# Side-chain swaps in a minibinder for a Bacillus AraC family regulator

The target is an AraC family transcriptional regulator from Bacillus, possibly a single domain of it.

Target sequence: MIYIKPSEWVLAGKTPSKYITYLDHETLYLEKPSLCLYSLKEKTIGHGTTFIILDGSSYCNKRIRLSGALKTEMVQKHACLWIRSENKTSDLFGFDSNYPNSGFGTTSWKDYHITLDIPHNCQTLGLGVELNGSGKVWLNDIKLEIVDNTVPLTYYVIKNV

Starting binder: EYDKKDYEGAEQITASELTEIERLLVRAAYNKYAEDNGLPYSVVYGDYRFTVDENARILRKRLN

Computed backbone of the complex, before any changes:
């Protein structure tokens, strides 16, 4: 459902100069190239992310599920999917979903998902993969789906301001 | 730890000088990263790095 177009994905973080994001044509999943995010050095103190923003208005009042496949190499702290809803009625309002099943070390492809309820006033969705510290993570097979209430919410840390 | 060389040659700009997509990206990166971890933070988009520095000033640096 979501195609990886390299020009749409942005690199951000506290130290984005320590990280690279690119479309890796040599690491395939389901015969498709993977979006890679990696640290330039083996000992990296920092955080980096590669993400997109989407129009969120059609997801208002819906339960949605973000799914993606992650592969990791020598991840020293963690790598995980993330998604946040944003609105323009509050400067500090948004939902963040970050759950404990994150990539660590070196793993083959694993499926991850985040299920959350989108508030009525959502304007944008931000979504992507983050890397804390050093290592490499690949992302592929990204899907964003509206689901019914029989699909349980994933565990997350609620941010309030 | 941040590296001041990333800011070398950057231009201070105002929020009104950002395009709408740049503004949305800077805000999304803030909410994802900087709210819990403080300033500074950056986002790379197009030919530029945009940074909100430790004094909350917006810096724009051309990357090529």
């Amino acid at each position: 459902m979501i195609y990886i177009k390299p020009s749409e994905w942005v690199l951000a973080g506290k130290t984005p100069s320590k990280y690279i994001t690119y479309l890796d044509h040599e690491t395939l999943y389901l015969e498709k190239p993977s979006l890679c995010l990696y640290s330039l050095k083996e000992k990296t103190i920092g955080h980096g992310t590669t993400f997109i923003i989407l129009d969120g208005s059609s997801y208002c009042n819906k339960r949605i599920r973000l799914s993606g496949a992650l592969k990791t190499e020598m991840v020293q702290k963690h790598a995980c999917l993330w998604i946040r809803s944003e609105n323009k009625t509050s400067d500090l309002f948004g939902f963040d979903s970050n759950y404990p099943n994150s990539g660590f070390g070196t793993t083959s492809w694993k499926d991850y998902h985040i299920t959350l309820d989108i508030p009525h006033n959502c304007q944008t969705l931000g979504l992507g993969v983050e890397l804390n510290g050093s290592g490499k993570v690949w992302l592929n097979d990204i899907k964003l789906e509206i689901v019914d209430n029989t699909v349980p919410l994933t565990y997350y840390v609620i941010k309030n301001v | 730890e941040y590296d001041k060389k990333d800011y070398e040659g950057a231009e201070q700009i105002t929020a009104s000088e950002l395009t709408e997509i740049e503004r949305l990206l800077v805000r999304a990166a803030y909410n994802k990263y900087a709210e819990d971890n403080g300033l500074p933070y950056s986002v790379v988009y197009g030919d530029y790095r945009f940074t909100v520095d430790e004094n909350a000033r917006i810096l724009r640096k051309r990357l090529n």

All structures and binding effects described here are computed, not measured.

## The first helix and the strand beyond it

Problem: What does N31T/V43A, pairing a helix swap with a strand swap, do to the starting binder?

Solution: Predicted affinity falls sharply. Binder Asn31 originally hydrogen-bonds to target Arg84 and Glu86, while Val43 rests against target Val10 and Ala12. Shorter side chains may fail to reach these partners, but the mutant cannot be placed reliably, and neither swap can be blamed alone.

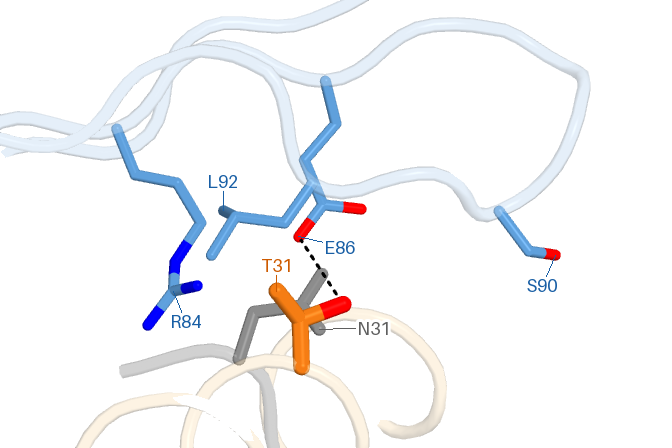
N31T near target Arg84, Glu86 and Ser90, with the old side chain gray, the new one orange and target residues blue. Here and below, any dashes link polar atoms that lie close in one sampled model; the text follows the consensus of the predictions, so the two can differ.

Problem: How does the helix respond to R27M?

Solution: The swap lowers predicted affinity. Binder Arg27 lies against target Lys88, near the acidic Glu86. Methionine keeps much of the length but has no charge, so this polar patch may prefer arginine's tip. The mutant's binding position is uncertain.

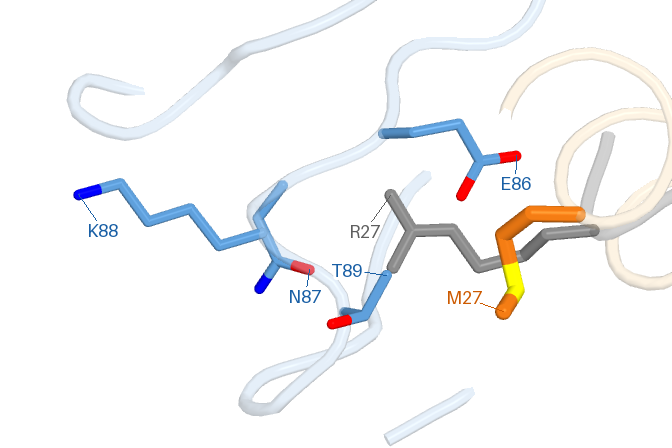
R27M beside target Glu86, Asn87 and Lys88.

Problem: What follows from G38H/V44R, in the loop and adjoining strand?

Solution: A steep fall in predicted affinity follows. Both original residues bind through their backbones, Gly38 to target Lys14 and Val44 to target Leu11. Histidine might strain a turn suited to glycine, or arginine might disturb the strand pairing. No dependable model of the complex emerges to tell these apart.

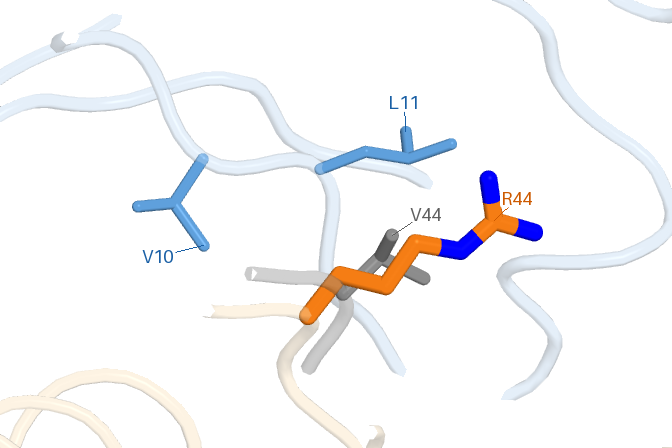
V44R beside target Val10 and Leu11.

Problem: What happens when L24D puts an acid on the helix?

Solution: Predicted affinity falls. Binder Leu24 sits against target Ile53, a hydrophobic neighbor that offers a short, charged aspartate little. That mismatch is a plausible cause, though the mutant's own contacts are unresolved.

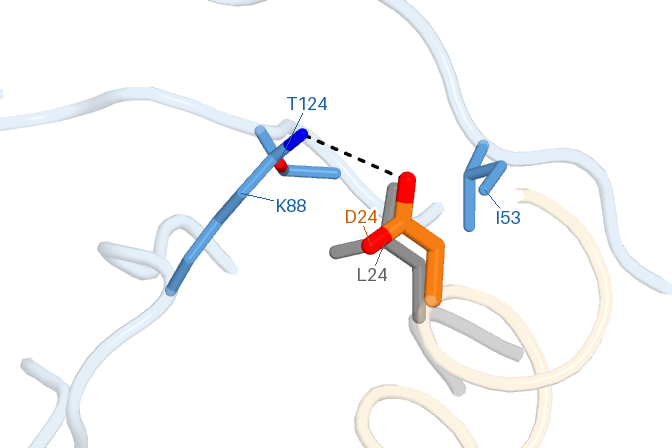
L24D among target Ile53, Lys88 and Thr124.

## The N-terminus, helix and strand

Problem: Does E1D, which shortens the binder's first side chain, matter?

Solution: Predicted affinity holds steady. Glu1 only grazes target Thr15, Lys18 and Ile45, whereas Asp1 forms a salt bridge with target Lys14. An ion pair at a probably mobile chain end may be worth little. The starting binder remains the best design so far.

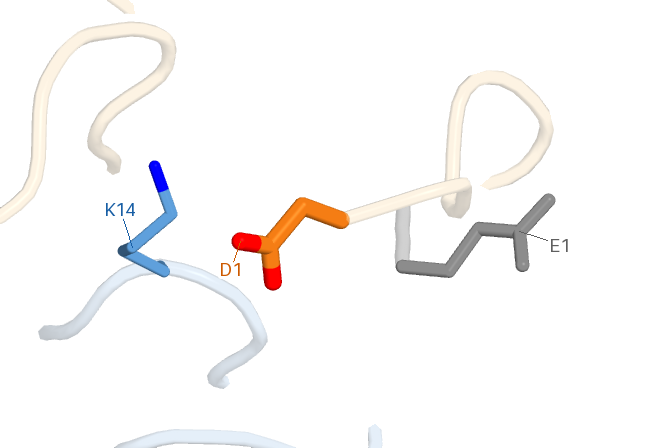
E1D with target Lys14.

Problem: How does R27Y/S42D fare?

Solution: It brings a large fall in predicted affinity. Binder Arg27, next to target Lys88, again loses its charge. Ser42, which pairs backbones with target Gly13 and touches Pro16, becomes an acid in a snug spot. Either could be costly, and the modelled complex is too uncertain to say which.

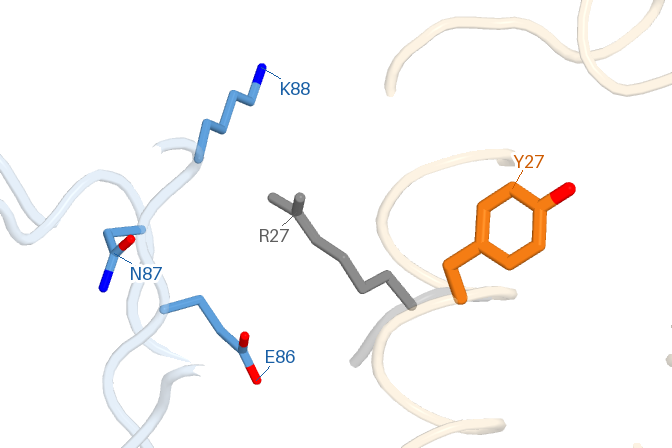
R27Y near target Glu86, Asn87 and Lys88, with the mutant laid onto the earlier design's pose.

Problem: What is the effect of Y33L in the helix?

Solution: Predicted affinity barely moves. Binder Tyr33 contacts target Gly13, His47 and Thr49 and hydrogen-bonds to the backbone of Gly48 and Thr49; leucine finds no lasting partner. Meanwhile binder Asp36 and Tyr41 settle against target Lys14, which may compensate. The swap is not kept.

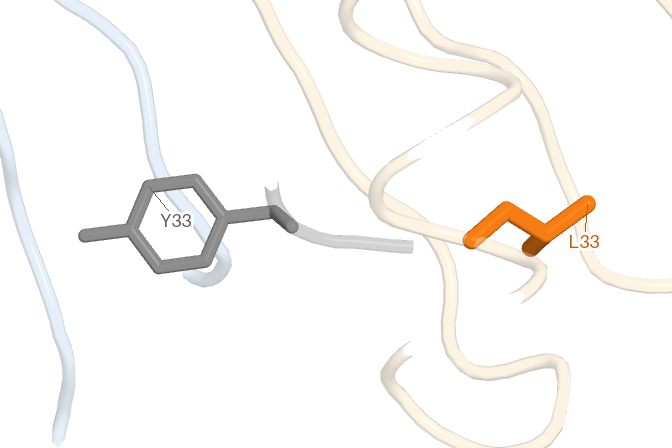
Y33L, with the old binder laid onto the new pose and no target residue close enough to draw.

Problem: What about Y33W/V44I, which enlarges both side chains?

Solution: Again predicted affinity is about level. Binder Trp33 keeps none of tyrosine's contacts, while Ile44 preserves the backbone bond to target Leu11 and adds packing against Leu11 and Pro16. Tyr33 seems dispensable despite its many partners. Neither swap is carried forward.

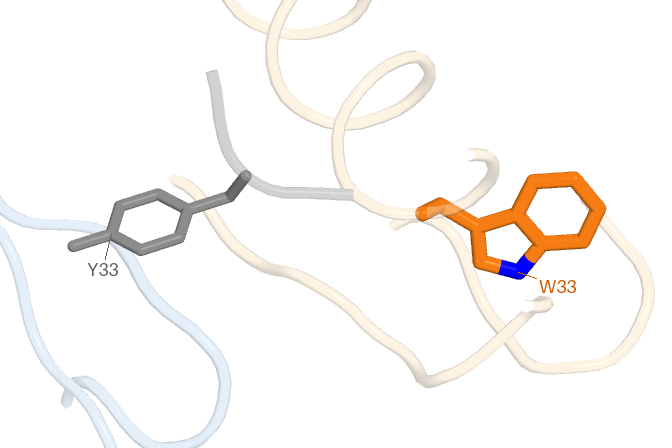
Y33W, with the old binder laid onto the new pose and no target residue near enough to show.

## The connecting loop and its neighbors

Problem: What does L39E do in the loop between helix and strand?

Solution: Predicted affinity rises sharply, making this the best design so far. Binder Leu39 merely brushes target Lys14, but glutamate forms a salt bridge with it. Farther away, binder Arg27 gains a salt bridge to target Glu86 and a hydrogen bond to Thr124, while Ile21 and Leu24 loosen from target Ile53. The gain may therefore reflect a resettled interface more than one ion pair.

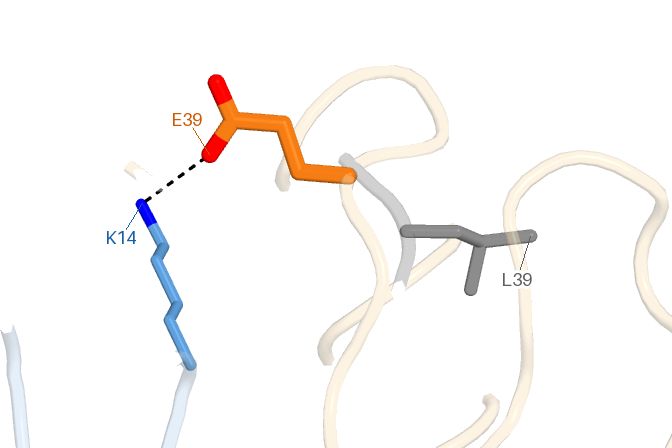
L39E with target Lys14.

Problem: With Glu39 in place, what comes of Y41N in the strand?

Solution: Predicted affinity falls a long way. Binder Tyr41 lies across target Gly13, Lys14 and His47. Small, polar asparagine probably cannot cover that surface as a ring does, and the mutant has no well-defined place on the target.

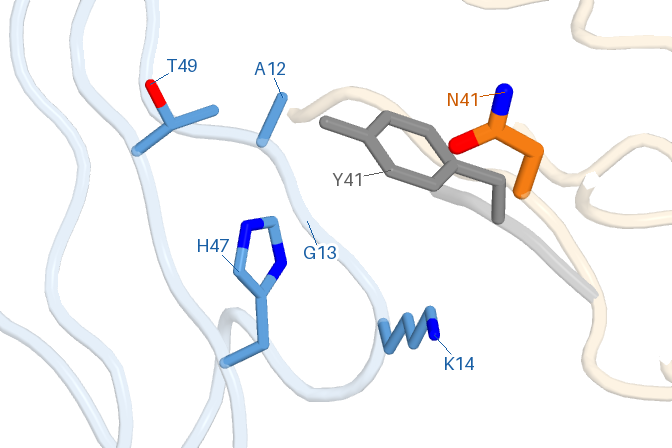
Y41N near target Gly13, Lys14 and His47, with the mutant laid onto the earlier design's pose.

Problem: How does trimming the helix with L24A play out?

Solution: The result is a fall in predicted affinity. Binder Leu24 now only skims target Ile53 and Thr124, and alanine skims Ile53 alone. However, binder Arg27, one turn away, loses its bonds to target Glu86, Gln123 and Thr124. Leucine's bulk may help seat this stretch of helix, which would also fit L24D.

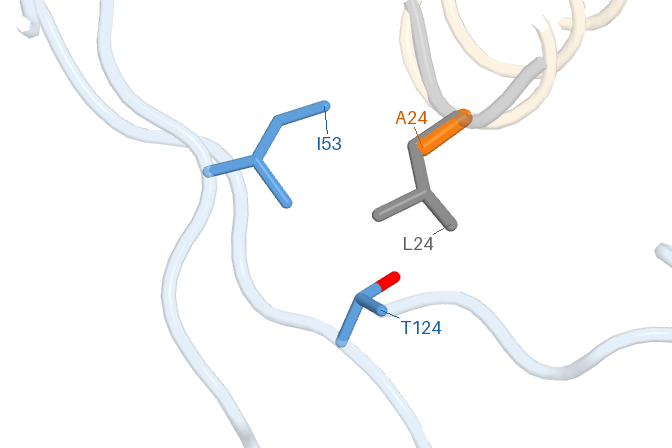
L24A beside target Ile53 and Thr124.

Problem: What results from I21K/E35W, near opposite ends of the helix?

Solution: Predicted affinity rises, and the mutant becomes the best design so far. Binder Ile21 has no stable contact by now, and lysine only just reaches target Ile53. Trp35 trades glutamate's salt bridge with target Arg84 for packing against Phe93. Binder Arg27 also gains a hydrogen bond to the backbone of target Asn87. Neither swap can be credited separately.

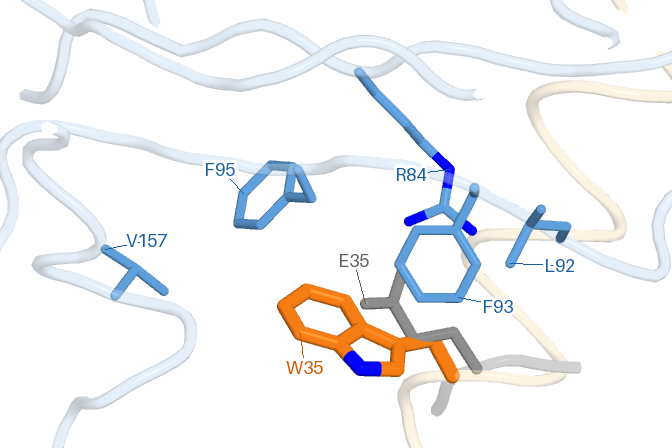
E35W among target Arg84, Leu92, Phe93 and Phe95.

Problem: What does D3Y/S42V, in the N-terminal loop and strand, do?

Solution: Predicted affinity falls steeply. Binder Asp3 lightly touches target Lys14, Thr15 and Lys18, and tyrosine brushes only the first two. Val42 retains serine's backbone pairing with target Gly13 and its contact with Pro16. Binder Asp36 loses its salt bridge to target Lys14. Weaker attraction to the lysines may contribute, but these modest changes do not explain so large a loss.

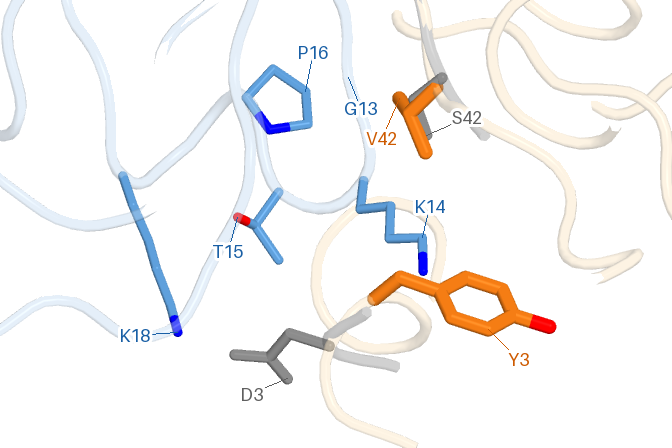
S42V and D3Y near target Gly13, Lys14, Thr15, Pro16 and Lys18.

## The helix face and the two strands

Problem: What happens with A28Y/W35E, which adds a ring mid-helix and restores the original glutamate?

Solution: Predicted affinity rises, so this is now the best design so far. Binder Ala28 touches only target Phe51, whereas tyrosine reaches Phe51, Trp82 and Arg84. Glu35 keeps tryptophan's contact with target Phe93 and forms salt bridges to Arg84 and Lys159. Wider aromatic packing and matched charges could both help.

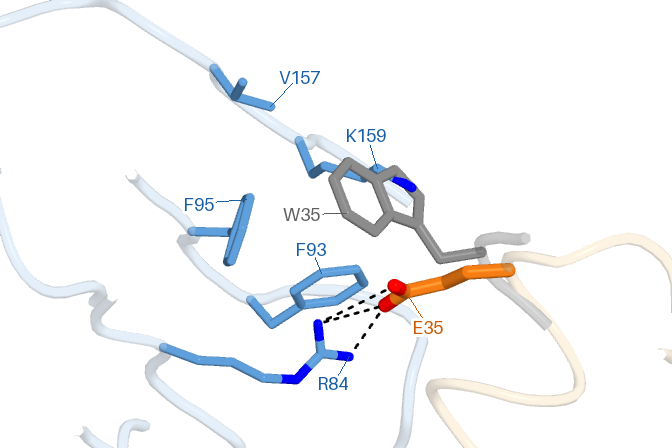
W35E among target Arg84, Phe93 and Lys159.

Problem: What does R49I change in the binder's second strand?

Solution: It raises predicted affinity and is carried forward. Binder Arg49 grazes target Pro16 and Ser17, and isoleucine only Pro16, so local contacts explain little. Binder Tyr2 newly nestles against target Lys14, Thr15 and Ile45. The benefit may be indirect, perhaps because isoleucine suits a strand or removes positive charge near the target's lysines.

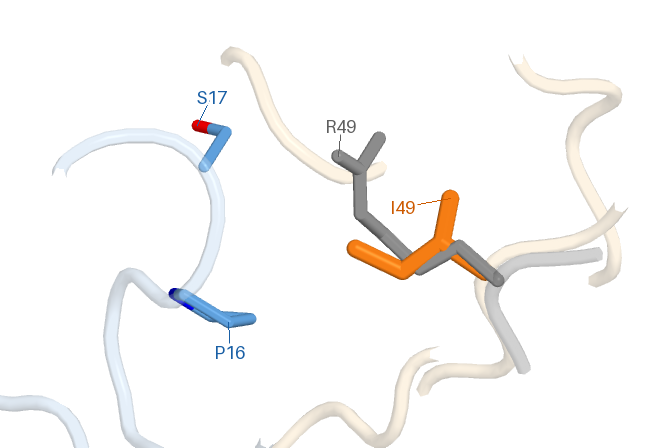
R49I beside target Pro16 and Ser17.

Problem: What if E39L returns the loop residue to leucine?

Solution: Predicted affinity is essentially unchanged, and Glu39 stays. Leucine lies against target Lys14 in place of the salt bridge, and binder Arg27 loses its hydrogen bond to target Thr124. The large effect of L39E evidently depends on context; the swaps adopted since may now hold the binder in place.

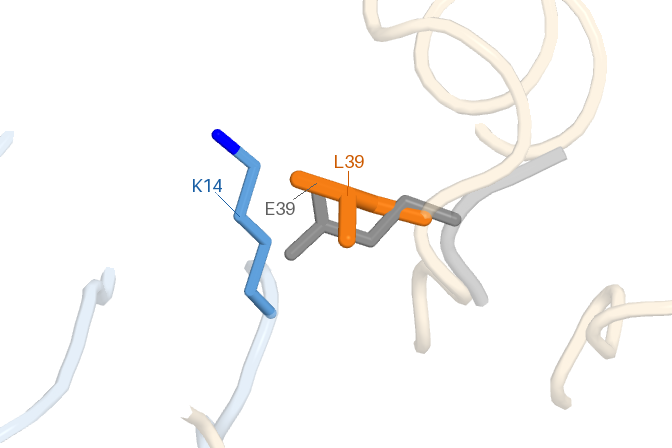
E39L with target Lys14.

Problem: What does removing a hydroxyl through Y41F do?

Solution: It leaves predicted affinity about the same and is not adopted. Binder Phe41 covers target Gly13, Lys14 and His47 just as tyrosine does. Taken with Y41N, this suggests that the ring matters and the hydroxyl does not.

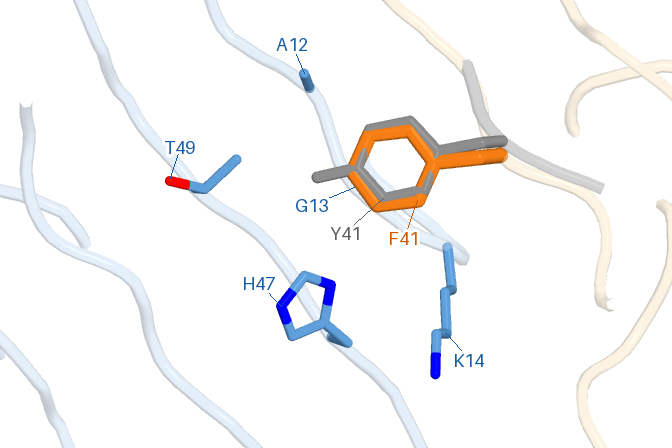
Y41F near target Gly13, Lys14 and His47.

## The whole interface

The best design overall carries I21K/A28Y/L39E/R49I. Its predicted affinity is far above the starting binder's, and its interface is modelled with confidence.

Final binder: EYDKKDYEGAEQITASELTEKERLLVRYAYNKYAEDNGEPYSVVYGDYIFTVDENARILRKRLN

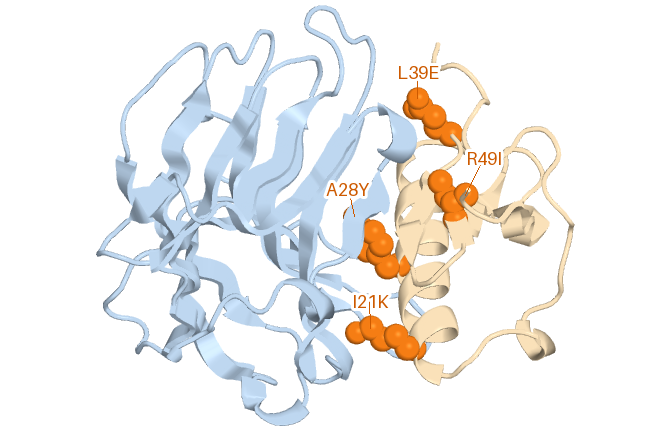
The final complex, with the target pale blue, the binder pale orange and side chains that differ from the start as orange spheres.

The predictions favor a binder whose strand pairs, through Ser42 and Val44, with the backbone of target Gly13 and Leu11, with an aromatic ring at binder position 41 covering target Gly13, Lys14 and His47. Binder acids meet the nearby target lysines: Asp3 pairs with Lys18, and Asp36 and Glu39 with Lys14, although leucine eventually serves equally well at 39.

On the helix, the favored design sets Leu25 and Tyr28 against the hydrophobic patch around target Phe51. Binder Arg27 and Asn31 engage target Glu86, and Glu35 pairs with target Arg84. Positions 1 and 33 appear tolerant of the swaps tried.

The predictions argue against shrinking Leu24, replacing Arg27 with an uncharged residue, or exchanging the ring at 41 for a small polar group. Swaps at binder positions 3, 31, 38, 42 and 43, and arginine at 44, also call for caution, though their losses appear only in double mutants.